# A nanobody against a bacterial SprT-like domain-containing protein

The starting design is a nanobody (VHH) modelled with all three CDR loops against a bacterial SprT-like domain-containing protein. All structures and outcomes here are computed, not measured, with each effect judged by comparing predicted interfaces.

Target sequence: MIYLQINGQIKNKKYIYGYLENLSRSLNIHRLRSKAIIVRFSKELDDGNQGNCWGDRKEGYITINIAKTCEGEPYSTAEMMQTLAHEMVHAKQYLRGELDGYSGSWKGRKPRNYQYHNQPWEKEAYAREEYLFGTCW

Starting design: QVQLQESGGGLVQAGGSLRLSCAASAALSDIRFIGWYRQAPGKERAAAAAASSGGGISAADSVKGRFTISRDNAKNTVYLQMNSLKPEDTAVYYCAALLKARKARRYWGQGTQVTVSS

A model of the two together, with the target as the first chain:
């Protein structure tokens, strides 16, 4: 089983661990026993985003950050869990070598300048987040 | 940027029903969550009901079984059906949206007044 760790103060931590296990199975990364995904919940993220995913395939771990508030207003659990599904798609992309965070390569191709919504990695993550949330939570 | 327009507020007797509408300027498929908040006099604004783009719904305990959220993707509109209304439901109701976007930003409508008389 891939190693899963939740950091930060968050309600329903036991259910979130179960969710992460279900997501890992759906993304077919659950058998990567030498790899880890660390999920951190914070009031706000330094980049001002809803969530982010930082990965380095060489180090064998992925860090996901999930914001607990939006401009001071708390996110619901459902809102955070859908964001977490989005970031788990990125974790899969890093762990499978589809996305290289250092070089910016996508599926072995050289980096290209993409508008945000045209980025292939973001297109996949947005396309899958709803289904993953609905089936895994 | 998204614009939200609420409609359907008004005065209603206790036990009555009211339906609020929120028209969005963006396709609902581009909105991660859209729903309703309310602010009663002298209180903080609180969530009432929400729907995700994938069809998941939620409602606050105080309104469960009485309020139903639904949506019409063709009209980019979300509805709040409010039944068995109580004087405690008197509030300004706001439509709010969280986009499928990188930045943590929620967009708000201007609000619509709901007044429940005894």
């Amino acid at each position: 089983m891939i190693y899963l760790q939740i950091n930060g103060q968050i309600k329903n931590k036991k259910y979130i661990y179960g969710y992460l296990e279900n997501l890992s199975r759906s993304l077919n990364i659950h058998r990567l026993r030498s790899k880890a995904i660390i999920v951190r919940f914070s009031k706000e993220l330094d980049d001002g985003n809803q969530g982010n995913c930082w990965g380095d395939r060489k180090e064998g771990y992925i860090t996901i950050n999930i914001a607990k508030t939006c401009e001071g207003e708390p996110y619901s659990t459902a809102e955070m869990m859908q964001t977490l599904a989005h970031e788990m798609v990125h974790a899969k992309q890093y762990l499978r070598g589809e996305l290289d965070g250092y070089s910016g390569s996508w599926k072995g191709r050289k980096p290209r300048n993409y508008q945000y919504h045209n980025q292939p990695w973001e297109k996949e993550a947005y396309a899958r987040e709803e289904y993953l949330f609905g089936t895994c939570w | 940027q998204v614009q939200l327009q609420e409609s359907g507020g008004g005065l209603v007797q206790a036990g009555g029903s009211l339906r609020l509408s929120c028209a969005a300027s963006a396709a609902l498929s581009d909105i991660r969550f859209i729903g309703w908040y309310r602010q009663a006099p002298g209180k903080e604004r609180a969530a009432a009901a929400a729907a995700s783009s994938g069809g998941g719904i939620s409602a606050a305990d105080s309104v469960k079984g009485r309020f139903t959220i639904s949506r019409d993707n063709a009209k980019n509109t979300v509805y709040l059906q409010m039944n068995s209304l109580k004087p405690e439901d008197t509030a300004v109701y706001y439509c709010a949206a969280l986009l499928k976007a990188r930045k943590a930003r929620r967009y708000w409508g201007q609000g619509t007044q709901v007044t429940v008389s005894s």

Numbering runs sequentially along each chain, without an antibody numbering scheme.

The nanobody's CDR3, from L99 to A104, lies along the target's D47–Q50 loop, held largely by backbone hydrogen bonds. Its K100 and R106 form salt bridges with the target's E130 and E79. In CDR1, R32 hydrogen-bonds to the target's Q50 and T83 and pairs with E129, while F33 rests on the helix bearing A78, E79 and Q82. In CDR2, S53 hydrogen-bonds to the target's E130.

## A104G

With A104G in CDR3, the nanobody is predicted to bind better. Alanine touches the target's N49 and Q50 and makes a backbone hydrogen bond with G48. Glycine keeps only the hydrogen bond. Shedding the methyl group may relieve crowding or let the backbone bend more easily against the target loop. This variant becomes the running best.

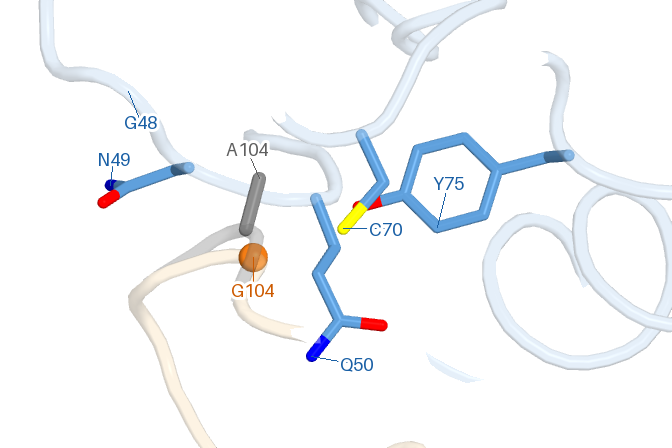
A104G beside the target's G48, N49 and Q50, with the old side chain gray, the new one orange and target residues blue. Here and below, any dashes link polar atoms that lie close in one sampled model; the description keeps to bonds found in a majority of the models.

## G104H

G104H at the same position gives a far poorer predicted binder. Glycine pairs its backbone with the target's G48, whereas the histidine variant cannot be placed reliably on the target. An imidazole ring probably needs more room than this close approach allows. Glycine stays.

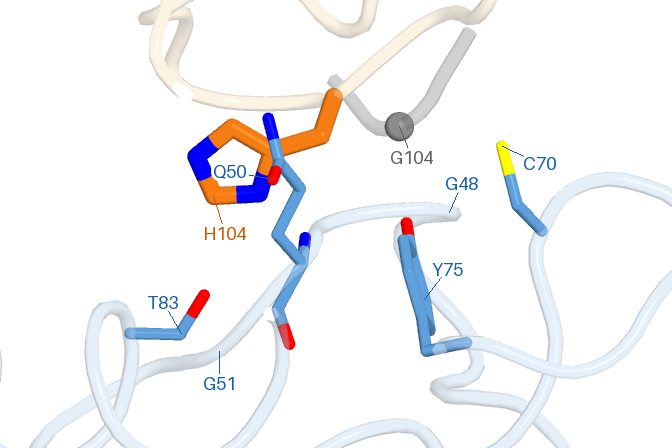
G104H overlaid on the earlier pose, near the target's G48, Q50, C70 and Y75.

## G104F

G104F is predicted to be strongly deleterious. No dependable binding arrangement emerges to compare with glycine's bond to the target's G48. A nonpolar ring fares like a polar one, which suggests that size is the obstacle, and the edit is dropped.

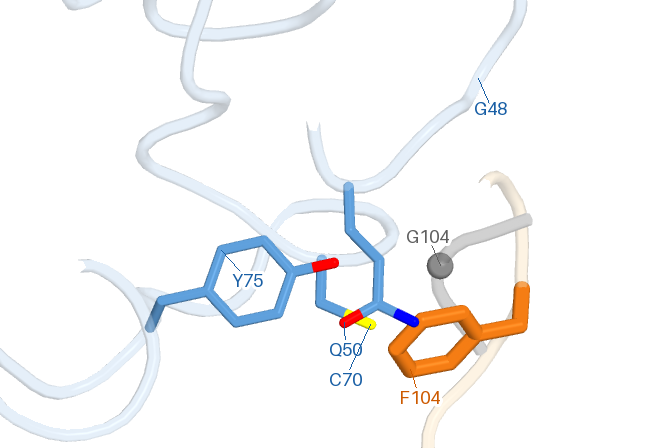
G104F overlaid on the earlier pose, near the target's G48, Q50, C70 and Y75.

## S58T and L98I

Combining S58T in CDR2 with L98I in CDR3 yields a better predicted binder. Neither serine nor threonine at 58 touches the target consistently. Leucine at 98 meets the target's Q50, Y75 and E79, while isoleucine retains only Y75.

Nearby, the binder's R32 shifts its packing from the target's Q82 to T83 and Y126, and R105 reaches E71. F33 leaves the target's A78, and K100 loses its salt bridge to E130. Isoleucine's branching close to the backbone may help the loops settle differently, but neither edit can be credited separately. Both enter the running best.

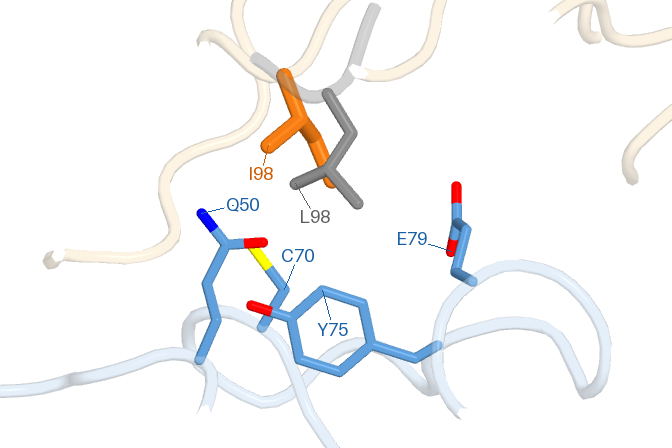
L98I among the target's Q50, C70, Y75 and E79.

## S52T

The CDR2 edit S52T is predicted to bind far better. Serine only grazes the target's Q82 and E130. Threonine sits against A78 and E79 and hydrogen-bonds to Q82, so its methyl and hydroxyl groups seem to suit a helix face offering both packing and a polar partner.

The interface also spreads: the binder's F33 gains the target's Y75, framework residue Y37 reaches E73, and T58 meets S76. In exchange, R32 leaves the target's Y126, R105 leaves E71, and R106 gives up its salt bridge to E79. This variant is the new running best.

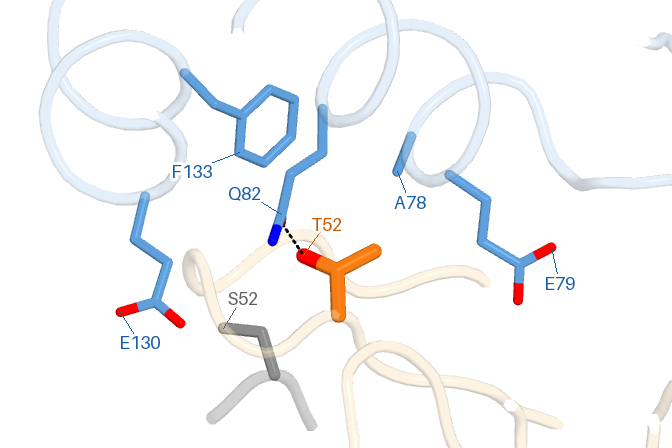
S52T beside the target's A78, E79, Q82 and E130.

## R106H

Making R106H in CDR3 produces a far poorer predicted binder. In the running best, arginine lies against the target's C70 and E73 and hydrogen-bonds to the backbone of E73 and P74, while its own backbone bonds to E71. With histidine, the complex has no reliable arrangement. The shorter, mostly uncharged side chain probably cannot span this acidic loop in the same way, and R106 is retained.

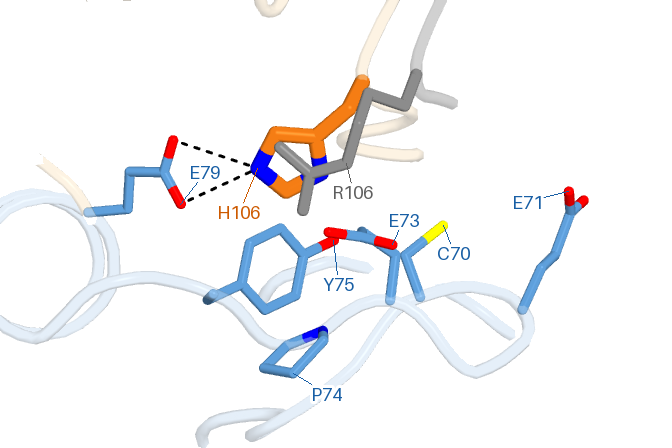
R106H beside the target's C70, E71, E73 and P74.

## T52L and S53G

Together, T52L and S53G in CDR2 are predicted to bind far worse. Leucine loses threonine's hold on the target's A78, E79 and Q82. Serine at 53 hydrogen-bonds to the target's Q82 and E130, but glycine manages only a backbone bond to Q82. The binder's F33, Y37 and T58 also lose the target's Y75, E73 and S76, despite new contacts for R32 and R105. Each edit removes a hydroxyl, so either could be responsible. Neither is kept.

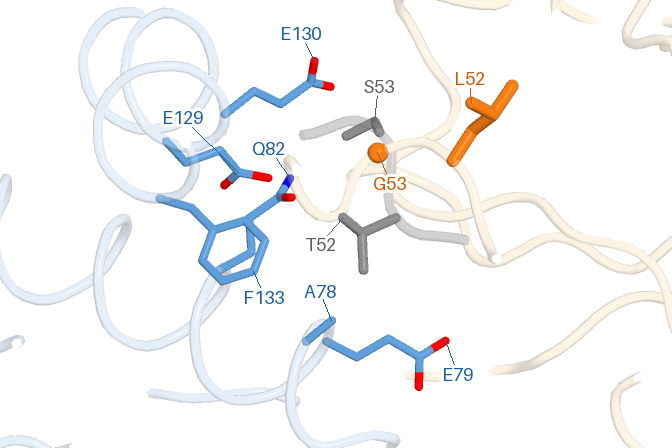
T52L and S53G near the target's A78, E79, Q82 and E130.

## F33H and I98R

F33H in CDR1, paired with I98R in CDR3, is predicted to be strongly deleterious. Phenylalanine covers the target's Y75, E79 and Q82, whereas histidine engages only E79, adding a hydrogen bond. Arginine at 98 keeps isoleucine's contact with the target's Y75, loses C70 and forms a salt bridge with E79.

The binder's R106 also gains a salt bridge, to the target's E73, but R32, Y37 and T58 lose packing. The added polar bonds apparently do not make up for the lost nonpolar fit. The pair is set aside, its separate effects unknown.

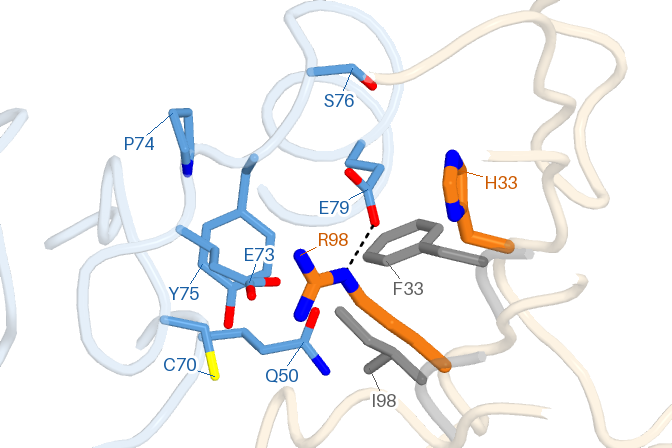
F33H and I98R near the target's C70, Y75 and E79.

## T52N and R106Y

The variant carrying T52N and R106Y is a far poorer predicted binder. Its position on the target is too uncertain for contacts to be read. Asparagine lacks the methyl that threonine can offer the target's A78–E79 surface, and tyrosine lacks arginine's charge and flexibility for the C70–P74 loop. Either change could matter, and neither is carried forward.

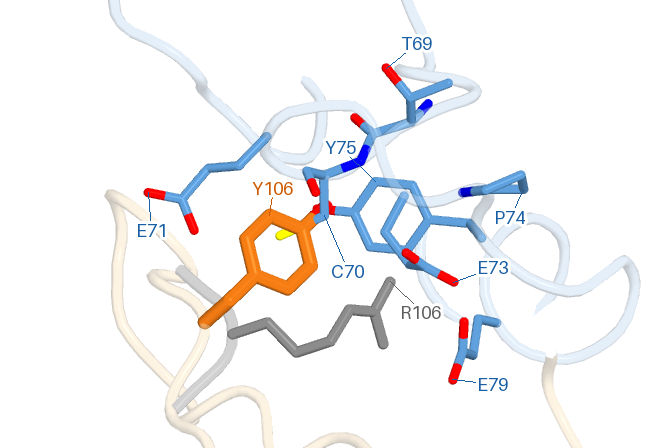
R106Y overlaid on the earlier pose, near the target's C70, E71, E73 and P74.

## S53F

With S53F in CDR2, the design is predicted to bind worse. Serine's hydrogen bonds to the target's Q82 and E130 disappear, and the ring merely brushes E130. The binder's G54 picks up a backbone bond to E130, but F33, Y37 and T52 lose the target's Y75, E73 and A78. Loss of the hydroxyl plausibly lets CDR2 shift. Serine remains.

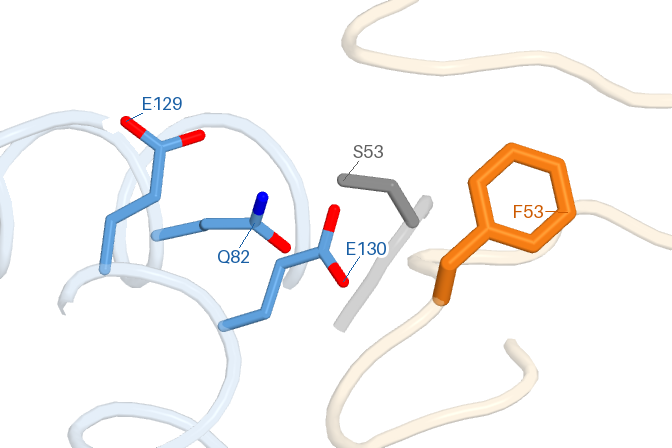
S53F beside the target's Q82, E129 and E130.

## G104R

Back in CDR3, G104R is predicted to bind far worse. Glycine's backbone bond to the target's G48 gives way to glancing contacts with G48, N49, Q50 and C70. The binder's L99 and A101 also lose their backbone bonds to the target's Q50, and R102 leaves N49. Even a flexible large side chain appears to pry the loops apart, so glycine stays.

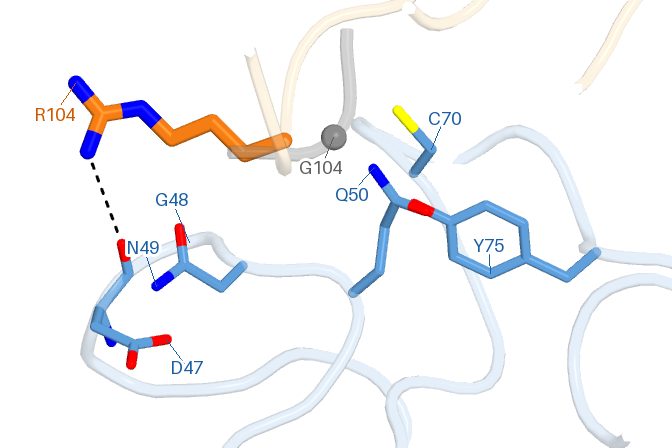
G104R beside the target's G48, N49, Q50 and C70.

## R32V

The CDR1 edit R32V makes a far poorer predicted binder. Arginine links separate parts of the target, hydrogen-bonding to Q50, leaning on T83 and forming a salt bridge with E129. Valine has neither the reach nor the charge for this, which may be why the variant finds no trustworthy placement. R32 is kept.

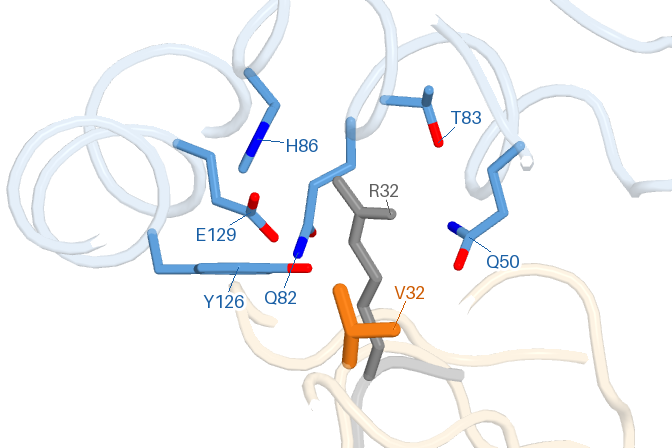
R32V near the target's Q50, T83 and E129.

## R32Y and G104P

R32Y in CDR1 with G104P in CDR3 is predicted to be strongly deleterious. The modelled complex is too uncertain to inspect. Tyrosine cannot reproduce arginine's salt bridge to the target's E129, and proline restricts the backbone and lacks the amide hydrogen where glycine pairs with the target's G48. This variant cannot separate the effects, and both edits are dropped.

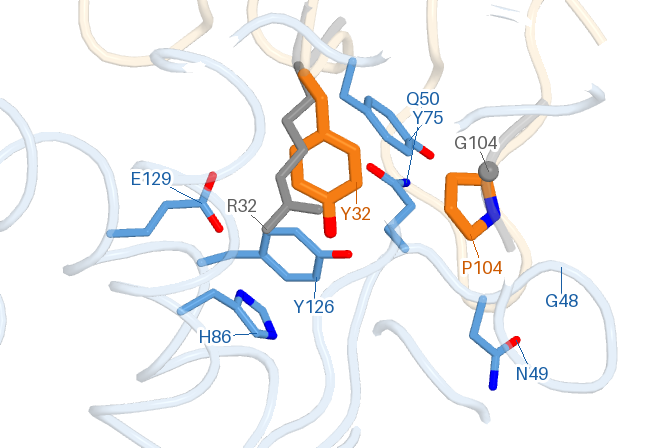
R32Y and G104P overlaid on the earlier pose, near the target's G48, Q50 and E129.

## R32E and G104P

Pairing R32E with G104P gives a variant predicted to bind far worse. Again there is no credible docking arrangement. Glutamate would put a negative charge where arginine meets the target's E129, making repulsion plausible, although proline may also disturb the pairing with G48. The running best is unchanged.

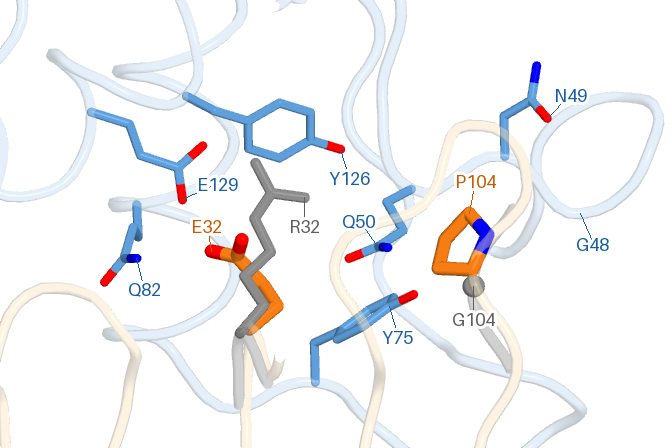
R32E and G104P overlaid on the earlier pose, near the target's G48, Q50 and E129.

## T58F

In CDR2, T58F is predicted to be strongly deleterious. Threonine rests against the target's S76, while phenylalanine makes no lasting contact with the target. That small loss does not explain so large an effect. Threonine stays.

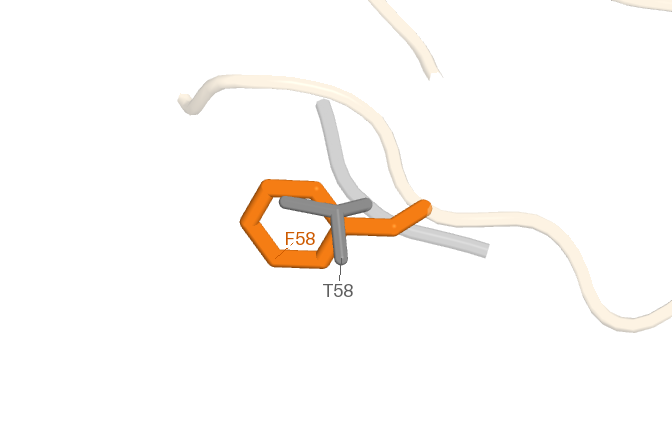
T58F, with the previous binder overlaid on the new pose and no target residue near enough to be drawn.

## R32Y

On its own, R32Y is predicted to bind far worse. Arginine's contacts with the target's Q50, T83 and E129 are replaced by an unreliable placement, so tyrosine has this effect even without G104P. A large side chain that can hydrogen-bond seems insufficient here without arginine's charge and shape. The edit is not kept.

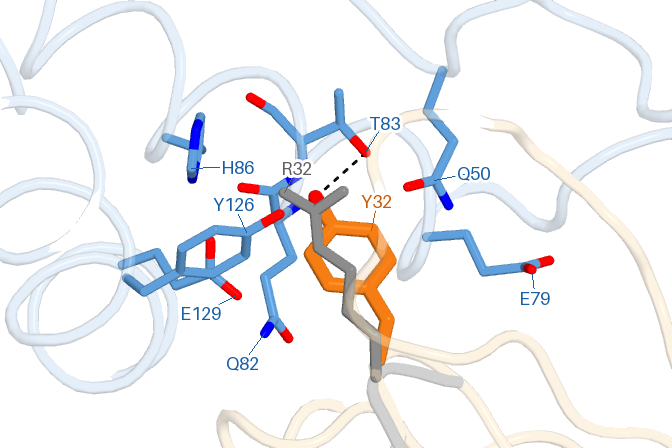
R32Y near the target's Q50, T83, Y126 and E129.

## S53A

S53A leaves the nanobody a far poorer predicted binder. Removing just the hydroxyl costs the hydrogen bonds to the target's Q82 and E130, and alanine hardly reaches E130. As with phenylalanine, the binder's G54 bonds to E130 while F33, Y37 and T52 lose the target's Y75, E73 and A78. Similar changes from a small and a large replacement point to the hydroxyl, although the contacts do not show why alanine fares worse. Serine is retained.

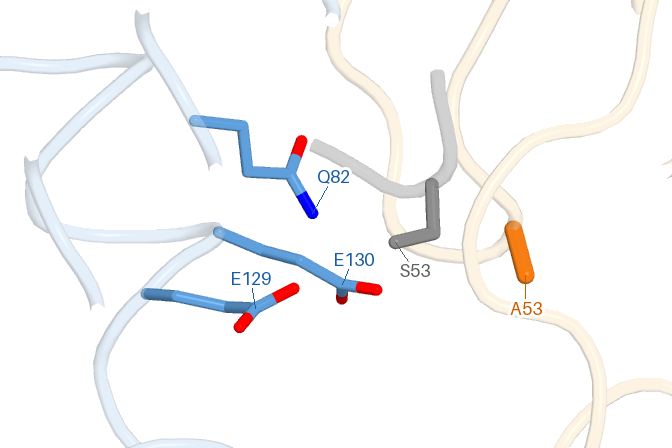
S53A beside the target's Q82, E129 and E130.

## T58R and I98L

T58R in CDR2, together with the reversion I98L in CDR3, is predicted to bind far worse. Arginine gives up threonine's contact with the target's S76 and only skims A78. Leucine regains the target's Q50 and E79 and keeps Y75, but loses C70. Elsewhere, the binder's R32, F33 and Y37 lose the target's T83, Y75 and E73, while F33 gains A78 and CDR2 gains contacts with E130. The nanobody appears to reseat less favorably, through either edit or both, and neither is adopted.

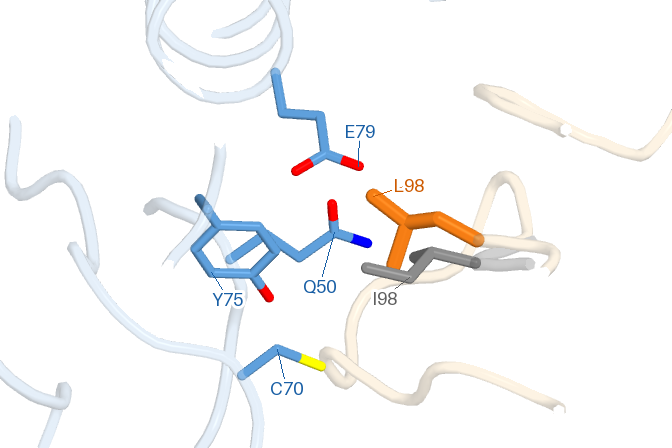
I98L among the target's Q50, C70, Y75 and E79.

## What the predictions favor

The best design overall carries S52T, S58T, L98I and A104G. It is predicted to bind far better than the starting design, with a confidently modelled interface.

Final design: QVQLQESGGGLVQAGGSLRLSCAASAALSDIRFIGWYRQAPGKERAAAAAATSGGGITAADSVKGRFTISRDNAKNTVYLQMNSLKPEDTAVYYCAAILKARKGRRYWGQGTQVTVSS

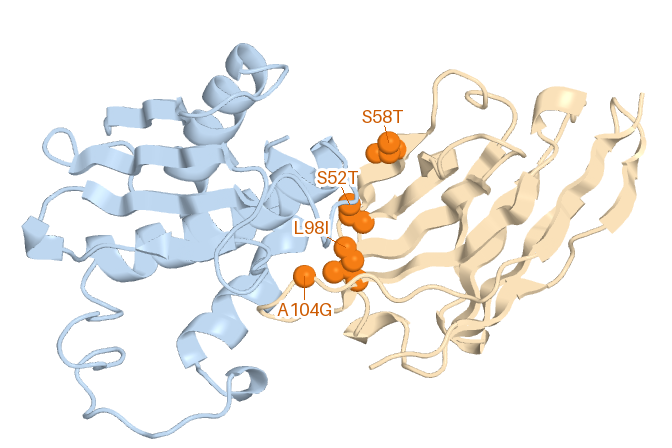
The final complex, with the target pale blue, the binder pale orange and side chains that differ from the start shown as orange spheres.

The predictions favor a CDR3 backbone that runs close to the target's G48–Q50 loop, with glycine at binder position 104. Long, positive side chains suit the acidic surroundings: the binder's R32 pairs with the target's E129, K100 pairs with E130, and R106 lies along the C70–P74 loop.

In CDR2, small hydroxyl-bearing residues are favored, with T52 against the target's A78, E79 and Q82, and S53 bonding to Q82 and E130. T58 suits the edge near the target's S76. The binder's F33 and I98 supply nonpolar cover for the target's Y75, though the evidence for them comes from paired edits.

The changes to avoid, by these predictions, are bulk at binder positions 104 and 58, replacement of R32 or R106, loss of the hydroxyl at 53, and trading the nonpolar packing around the target's Y75 for extra polar bonds.